Notes on a minibinder for a MurR/RpiR family regulator

The most distinctive feature of this site is a phenylalanine on a target helix, a broad aromatic face that the binder's second and third helices both reach. The target is a MurR/RpiR family transcriptional regulator from Hyphomicrobiales, or one domain of it. The structures and the trial outcomes in this document are all computational predictions, not laboratory measurements. Whether any of these designs really binds is unknown.

Target sequence: MLIAKRELILPAKLETVARVMFAEPDYVAFENSASIARRCNVSTTTLSRLAPRLGFRSFKEMQNCFRNHILDRKAQRKPS
Starting binder, 76 residues: MPKLSKKELKRKAKRIFRSFRERIRANNEEEDEEEEELEELAKEMYEALQRLIDESPKFAQIMLRIFAHFSPLFLN

The predicted pose of the binder on its target:
């Protein structure tokens, strides 16, 4: 029986999602799930399944966290 | 979840990043494009997280949790 070593390489889909989440939180915060899925080249189902794996109750809950951060940041950056 | 100071957040992020890189290297005897790309992704996430800790500790704590969850996903 072959006990294969686990591959370190995630499917390209998950790597792209991780990159967008950390590099482009504004996009994640304000775009709908279909647009985000398209940018990451994944399905909306993939995004829905990923959110619980990352510790959120849903994709929407995760997005709200991003949205609150961006709105707080903009309020701090506009000194007028 | 307990509220972590900026110093504690930076220390924890560094620990997770170092562990992640060590596991990538331990599981790959050859440096190839896929290993290099995964190491670069981990570095990008870590650097973004370091900036967030200074700018928005509340959000940084959330992103730190995401970073920690991604680490095992990369190794599975």
């Amino acid at each position: 029986m072959l006990i294969a070593k686990r591959e370190l390489i995630l499917p390209a889909k998950l790597e792209t999602v991780a990159r967008v989440m950390f590099a482009e939180p504004d996009y994640v915060a304000f775009e709908n799930s279909a647009s985000i899925a398209r940018r990451c080249n994944v399905s909306t189902t993939t995004l829905s399944r990923l959110a619980p794996r990352l510790g959120f109750r849903s994709f929407k809950e995760m997005q709200n966290c991003f949205r609150n951060h961006i709105l707080d940041r903009k309020a701090q950056r506009k000194p007028s | 979840m307990p509220k972590l100071s900026k110093k504690e957040l930076k220390r924890k992020a560094k620990r997770i990043f170092r562990s992640f890189r060590e596991r990538i290297r331990a599981n790959n005897e050859e440096e190839d494009e896929e290993e290099e790309e995964l190491e670069e992704l981990a570095k990008e996430m870590y650097e973004a997280l370091q900036r967030l800790i200074d700018e928005s500790p509340k959000f940084a704590q959330i992103m730190l949790r995401i970073f920690a969850h991604f680490s095992p996903l990369f190794l599975n």

That phenylalanine is target Phe22. Around it lie target Ala18, Met21, Leu50, Leu54, Phe56 and Phe66, a largely greasy surface. Charged and polar residues gather at the edges: target Glu15 and Arg19 on one side, His69 and Arg73 on another. In the starting model, binder helix 3 supplies most of the greasy contact through Phe59, Ile62, Met63, Ile66, Phe67 and Phe70. Binder helix 2 adds Leu41, Met45 and Ala48, plus a salt bridge from Glu44 to target Arg19. Binder Glu37 sits near target Glu15, two like charges close together.

Trial 1 makes two swaps on helix 3, Ile66→Phe/Phe70→Trp. The pair ranks far lower than the starting design, which stays the running best. Before the swaps, Ile66 touches target Met21, Phe22, Leu54, Phe56 and Phe66, while Phe70 lies against Ala18, Met21, Phe22, Leu50 and Leu54. Afterwards the model finds no placement it trusts, so there are no new contacts to read. Both side chains grow, and crowding is a plausible reason, though the two effects can't be separated.

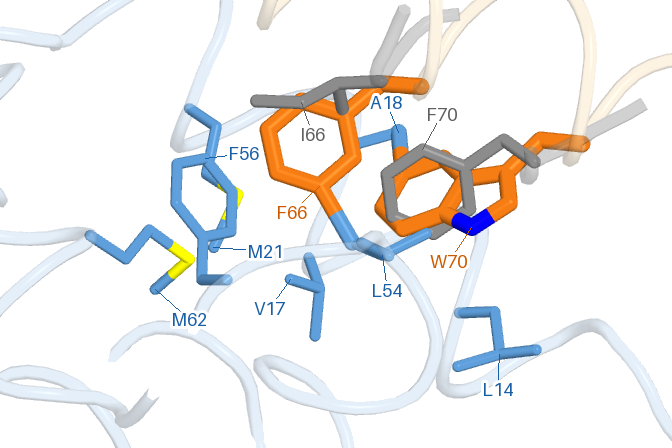
Ile66→Phe and Phe70→Trp near target Met21, Leu54 and Phe56, with the old side chains gray, the new ones orange and the target's residues blue. The close-ups each come from a single predicted structure, whose polar contacts are dashed; the text counts only contacts that most of the models share.

Trial 2 combines Glu37→Arg on helix 2 with Ile66→Ala on helix 3. Predicted affinity is higher, and both swaps are carried forward. Arg37 now forms a salt bridge with target Glu15, where Glu37 had only like charge to offer. Ala66 keeps just a faint contact with target Leu54, giving up the rest of what Ile66 touched. The gain probably owes something to the charge reversal; the contacts don't show why losing the isoleucine is tolerated.

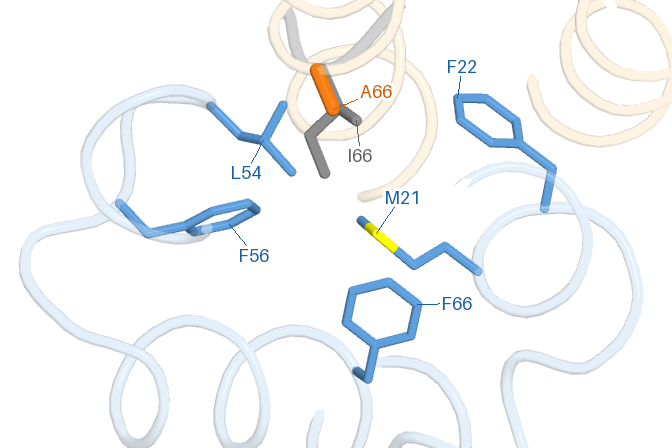
Ile66→Ala beside target Met21, Phe22, Leu54, Phe56 and Phe66.

Trial 3 tries Leu41→Phe on helix 2 and Phe59→Leu on helix 3. In silico the pair underperforms the running best by a wide margin and is dropped. Leu41 had rested on target Glu15, Ala18 and Arg19, and Phe59 on target Cys65, Phe66 and His69. The new model is too uncertain to assign contacts. One side chain grows and the other loses its aromatic ring, so either change of shape could be at fault.

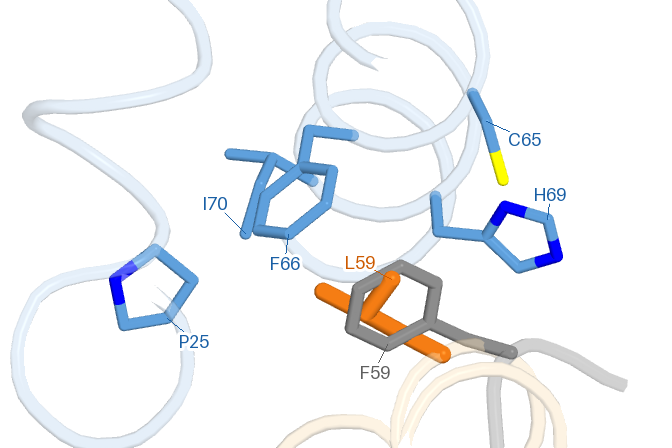
Phe59→Leu near target Cys65, Phe66 and His69.

Trial 4 alters two helix 3 aromatics, Phe70→Tyr/Phe74→Leu. The predicted effect is strongly negative, and the running best is unchanged. Tyr70 gains hydrogen bonds to the backbone of target Leu14 and Ala18, but no longer touches Met21 or Phe22. Leu74 keeps target Leu14 and Glu15 and loses Leu10. Elsewhere, binder Phe67 comes away from target Phe22, and binder Met45 from Ala18. A likely reason is that the added hydroxyl suits this greasy pocket poorly, though the swap at 74 may share the blame.

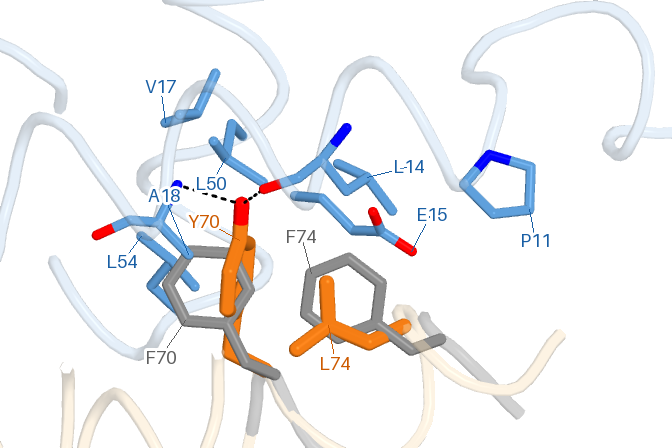
Phe70→Tyr and Phe74→Leu near target Leu14, Glu15, Ala18 and Leu54.

Trial 5 places two tyrosines, Asn27→Tyr on helix 1 and Phe59→Tyr on helix 3. By the score the result is far inferior, and neither swap is kept. Asn27 had only grazed target Lys5, whereas Phe59 was well seated against target Cys65, Phe66 and His69. With no reliable placement for the new version, the contacts can't say which swap does the harm. A polar hydroxyl at position 59 is one possible cause.

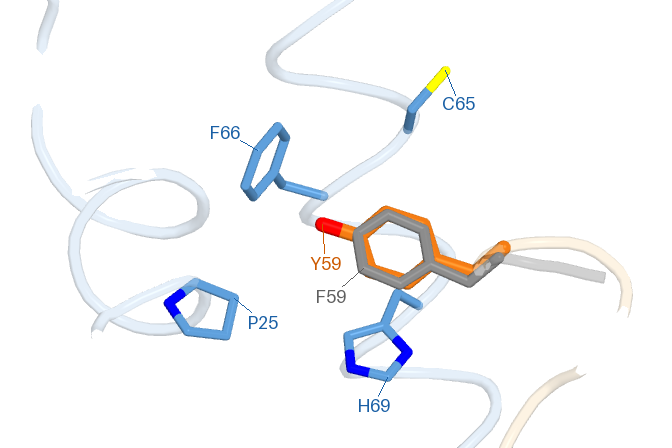
Phe59→Tyr near target Pro25, Cys65, Phe66 and His69.

Trial 6 changes four helix 3 residues at once: Phe59→Val/Met63→Phe/Phe70→Met/Leu73→Met. The set ranks far below the running best, which stands. It disturbs much of the greasy face: Phe59 on Cys65, Phe66 and His69; Met63 on Met21, Phe22 and Phe66; Phe70 on Ala18, Met21, Phe22 and Leu54; Leu73 on Leu10 and Arg53, all in the target. The binder's position becomes uncertain. Positions 59 and 70 both lose their aromatic rings, which may matter, but no single swap can be blamed.

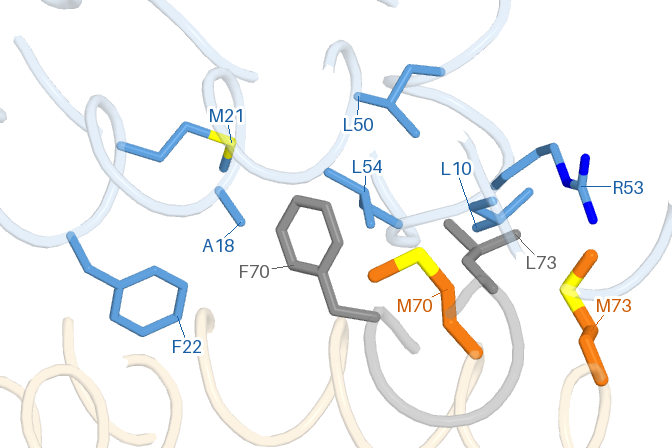
Phe70→Met and Leu73→Met, laid onto the earlier design's pose, near target Met21, Phe22, Arg53 and Leu54.

Trial 7 brings Gln50→Glu/Arg51→Lys/Leu52→Phe on helix 2 and His69→Arg on helix 3. This version outperforms the running best in silico and replaces it, so all four swaps carry forward. Phe52 now covers target Phe22 and Pro25, where Leu52 only brushed target His69. Binder Arg69 touches target Leu54 and Gly55, in place of Arg53 and Leu54. Nearby, binder Glu55 picks up a hydrogen bond to target His69 as Ser56 loses its own. Positions 50 and 51 have no steady contact before or after. The larger aromatic at 52 is a reasonable source of the gain, but the trial doesn't isolate it.

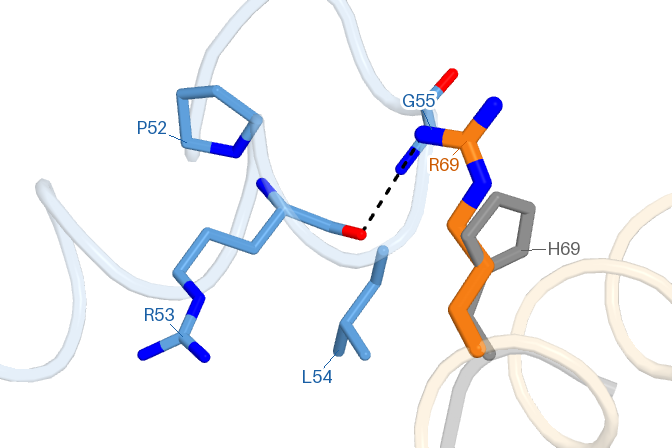
Binder His69→Arg near target Arg53, Leu54 and Gly55.

Trial 8 pairs Glu55→Met, at the end of helix 2, with Phe74→Arg on helix 3. Predicted affinity is much lower, and the running best holds. Arg74 does gain a salt bridge with target Glu15 and contact with Pro11. Met55, however, loses Glu55's salt bridge with target Arg73 and its hydrogen bond to target His69, keeping only contact with Arg73. Losing the negative charge beside Arg73 probably hurts, and one new salt bridge doesn't rescue the pair.

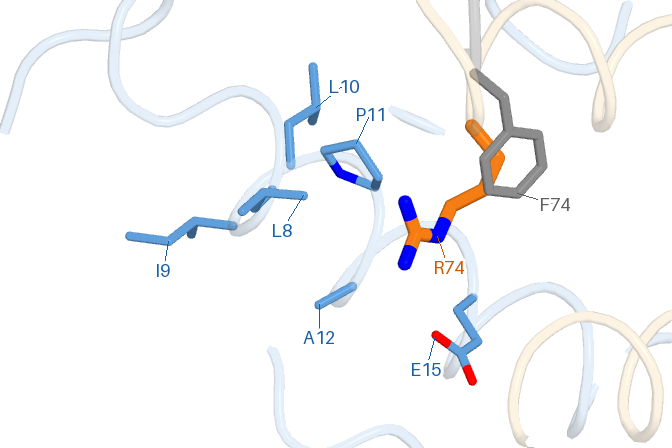
Phe74→Arg near target Pro11 and Glu15.

Trial 9 makes four swaps: Phe52→Leu on helix 2 and Arg69→Met/Phe70→His/Leu73→Phe on helix 3. The combination is far inferior by the score and goes no further. In the running best, Phe52 covers target Phe22 and Pro25, Arg69 touches Leu54 and Gly55, and Phe70 fills its greasy pocket; Leu73 has only light contact with Leu14 and Arg53. No dependable new pose emerges. A more polar ring at 70 is a likely problem, though four changes together leave the cause open.

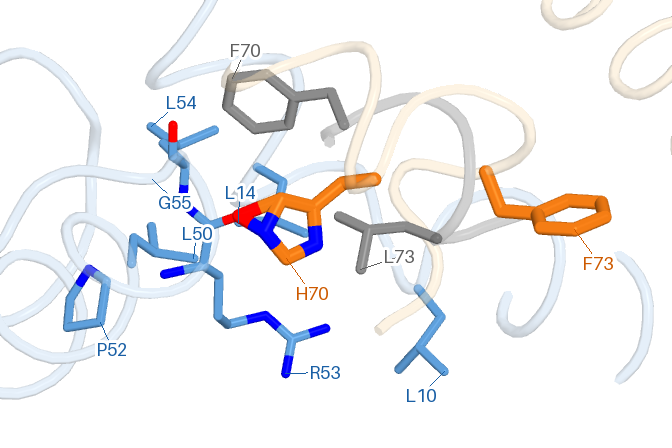
Phe70→His and Leu73→Phe near target Leu14, Leu50, Arg53 and Leu54.

Trial 10 tests Arg65→Lys/Phe74→Tyr, both on helix 3. The pair ranks lower, a plain loss rather than a collapse, and the running best stays. Arg65 had made a hydrogen bond to the backbone of target Gly55; Lys65 only skims Leu54. Tyr74 gains target Pro11, Leu14 and Glu15, where Phe74 had no steady contact. The lost hydrogen bond plausibly outweighs the added surface.

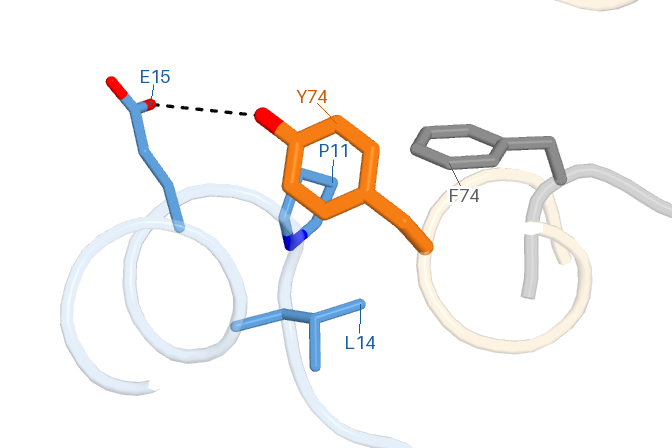
Phe74→Tyr near target Pro11, Leu14 and Glu15, with the old binder laid onto the new pose.

Trial 11 swaps Ser56→Asp in the loop before helix 3 and Phe74→Met near the end of that helix. The predicted effect is positive, and both swaps enter the running best. Asp56 gains a hydrogen bond to target His69, which Ser56 merely grazed, although it also sits near the like charge of target Asp72. Binder Glu55 gives up its own hydrogen bond to His69. Met74 settles on target Leu14 and Glu15, where Phe74 had no steady contact. Both new contacts may help; their shares are unknown.

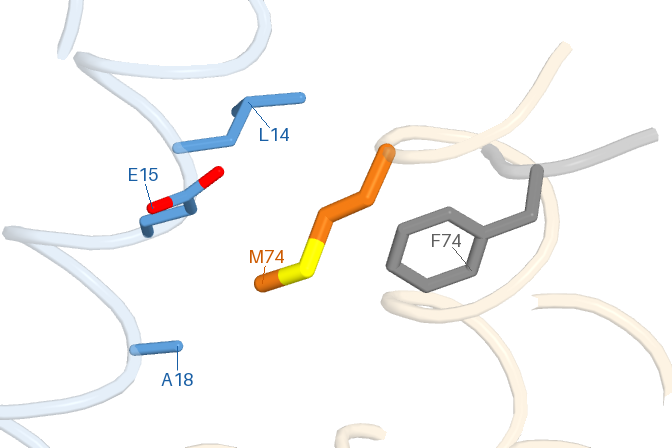
Phe74→Met near target Leu14, Glu15 and Ala18, with the old binder laid onto the new pose.

Trial 12 combines Leu38→Tyr/Glu44→Asp on helix 2 with Arg65→Lys/Phe70→Tyr on helix 3. It ranks far lower, and none of it is retained. Asp44 preserves the salt bridge with target Arg19. Lys65 loses the hydrogen bond to target Gly55's backbone, Tyr38 has only weak contact with Pro11 and Glu15, and Tyr70 keeps Leu54 and gains Leu14 but leaves Ala18, Met21, Phe22 and Leu50. Poorer greasy contact at 70 is a likely contributor.

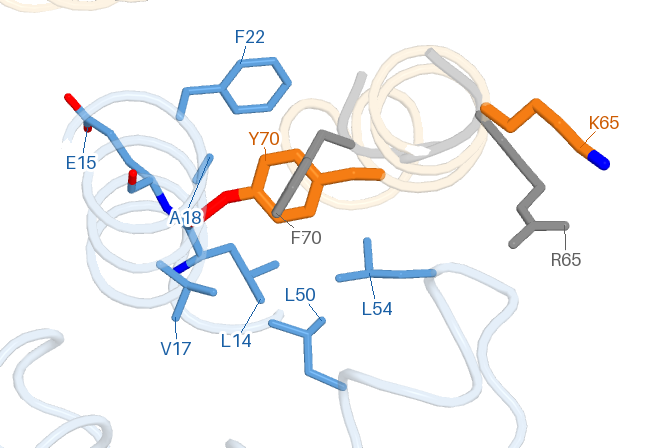
Phe70→Tyr and Arg65→Lys near target Leu14, Ala18, Phe22 and Leu54.

Trial 13 tries Glu55→Lys on helix 2 and Met74→Ala on helix 3. The two together badly underperform in silico, so the running best is untouched. Glu55 lies lightly against target His69, Arg73 and Gln76, and Met74 covers target Leu14 and Glu15. The new complex can't be placed with confidence. Lysine would bring positive charge towards Arg73, and alanine offers little surface; either could contribute.

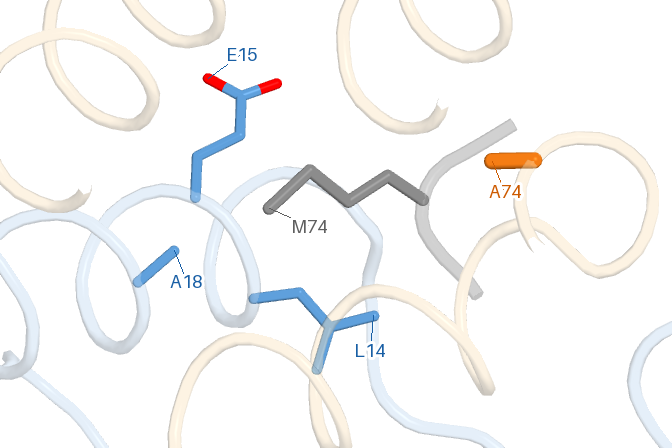
Met74→Ala, laid onto the earlier design's pose, near target Leu14, Glu15 and Ala18.

Trial 14 makes Phe52→Trp on helix 2 and Asn76→Val at the chain's end. Predicted affinity is essentially level, so the running best is kept. Trp52 holds the same target residues as Phe52, Phe22 and Pro25, and position 76 has no steady contact either way. Binder Ile62 gains target Cys65 while Met63 loses Met21. A second large aromatic seems to serve as well as the first.

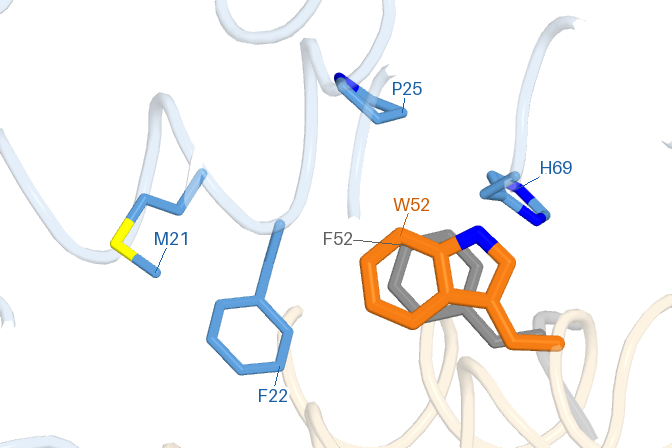
Phe52→Trp near target Met21, Phe22 and Pro25.

Trial 15 sets Met45→Arg on helix 2 beside Phe70→Asn on helix 3. By the score this is far inferior, and the running best remains. Met45 had covered target Ala18 and Phe22; Phe70 had filled the space among Ala18, Met21, Phe22, Leu50 and Leu54. The model now has no settled arrangement. Putting charge and polarity against greasy surface is the probable trouble, without showing which swap weighs more.

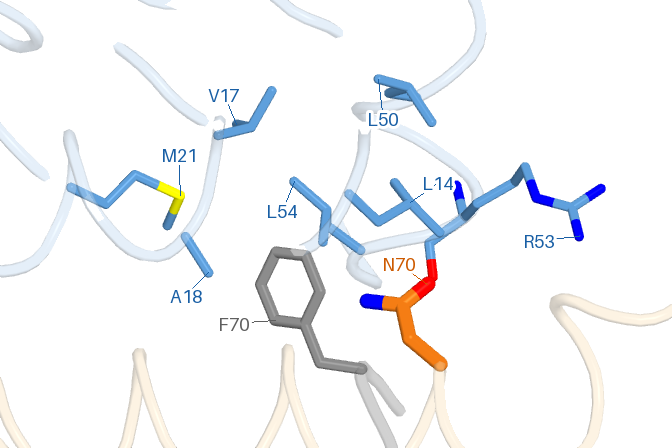
Phe70→Asn near target Ala18, Met21, Leu50 and Leu54.

Trial 16 takes Leu38→Phe on helix 2 and Arg69→Ile on helix 3. The pair ranks plainly lower and isn't adopted. Ile69 still touches target Leu54 but lacks Arg69's hydrogen bond to the backbone of Arg53. Binder Arg65 also loses its hydrogen bond to target Gly55's backbone, and Phe38 has a weaker hold on Glu15 than Leu38 had. Fewer polar contacts around the loop may explain the drop, despite new greasy contact from Ile62 and Phe70.

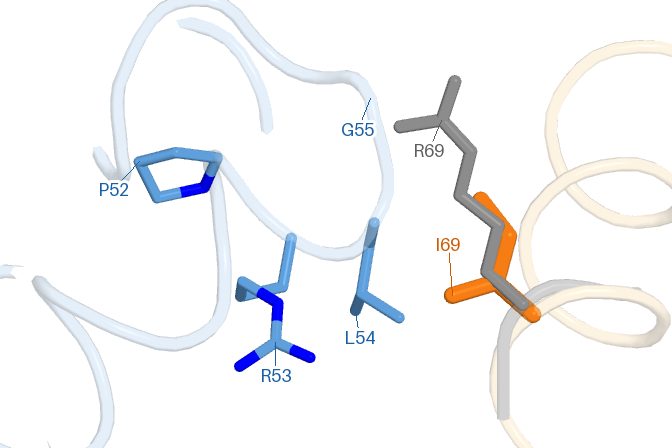
Arg69→Ile near target Arg53, Leu54 and Gly55.

The overall best is the design formed in trial 11, predicted to be far better than the start. It carries Glu37→Arg/Gln50→Glu/Arg51→Lys/Leu52→Phe/Ser56→Asp/Ile66→Ala/His69→Arg/Phe74→Met.

Final binder: MPKLSKKELKRKAKRIFRSFRERIRANNEEEDEEEERLEELAKEMYEALEKFIDEDPKFAQIMLRAFARFSPLMLN

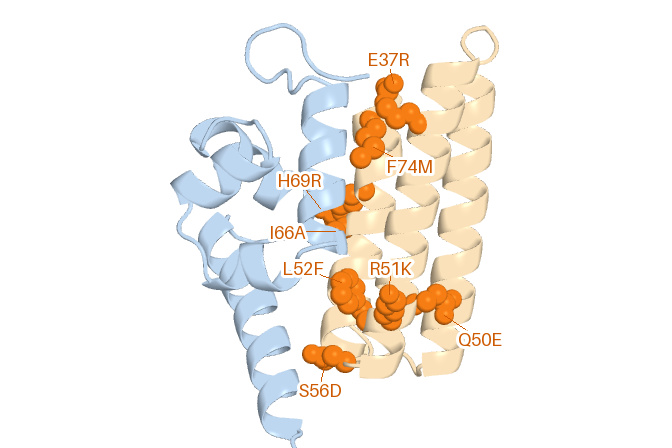
The whole final complex, target pale blue and binder pale orange, with the side chains that differ from the start as orange spheres.

What this target wants, as far as the predictions go, is a greasy centre with charges matched at its rim. They favor phenylalanine at binder position 70, against target Ala18, Met21, Phe22, Leu50 and Leu54: every replacement tried there sits in a far weaker design, though always alongside other swaps. Phenylalanine at 59 has similar, equally shared support, and Met45 is probably best left greasy. At 52, a large aromatic over Phe22 and Pro25 looks favorable, with phenylalanine and tryptophan about equal. Position 66 accepts alanine, while phenylalanine there belongs to a failed pair.

At the rim, the predictions favor arginine at 37 facing target Glu15, and an acidic residue at 44 facing Arg19. Binder Glu55 near target Arg73 looks worth keeping, since both designs without it fare far worse. Arginines at 65 and 69 suit the loop at Arg53 to Gly55, where they can hydrogen-bond to backbone; lysine at 65 and isoleucine at 69 lose that contact in weaker pairs. Aspartate at 56 can reach His69. Methionine at 74 suits Leu14 and Glu15, whereas leucine, arginine, tyrosine and alanine there all appear in losing combinations. The things to avoid are polar groups in the Phe70 pocket, probably positive charge near Arg73, and the assumption that one new salt bridge or hydrogen bond will repay a disturbed centre.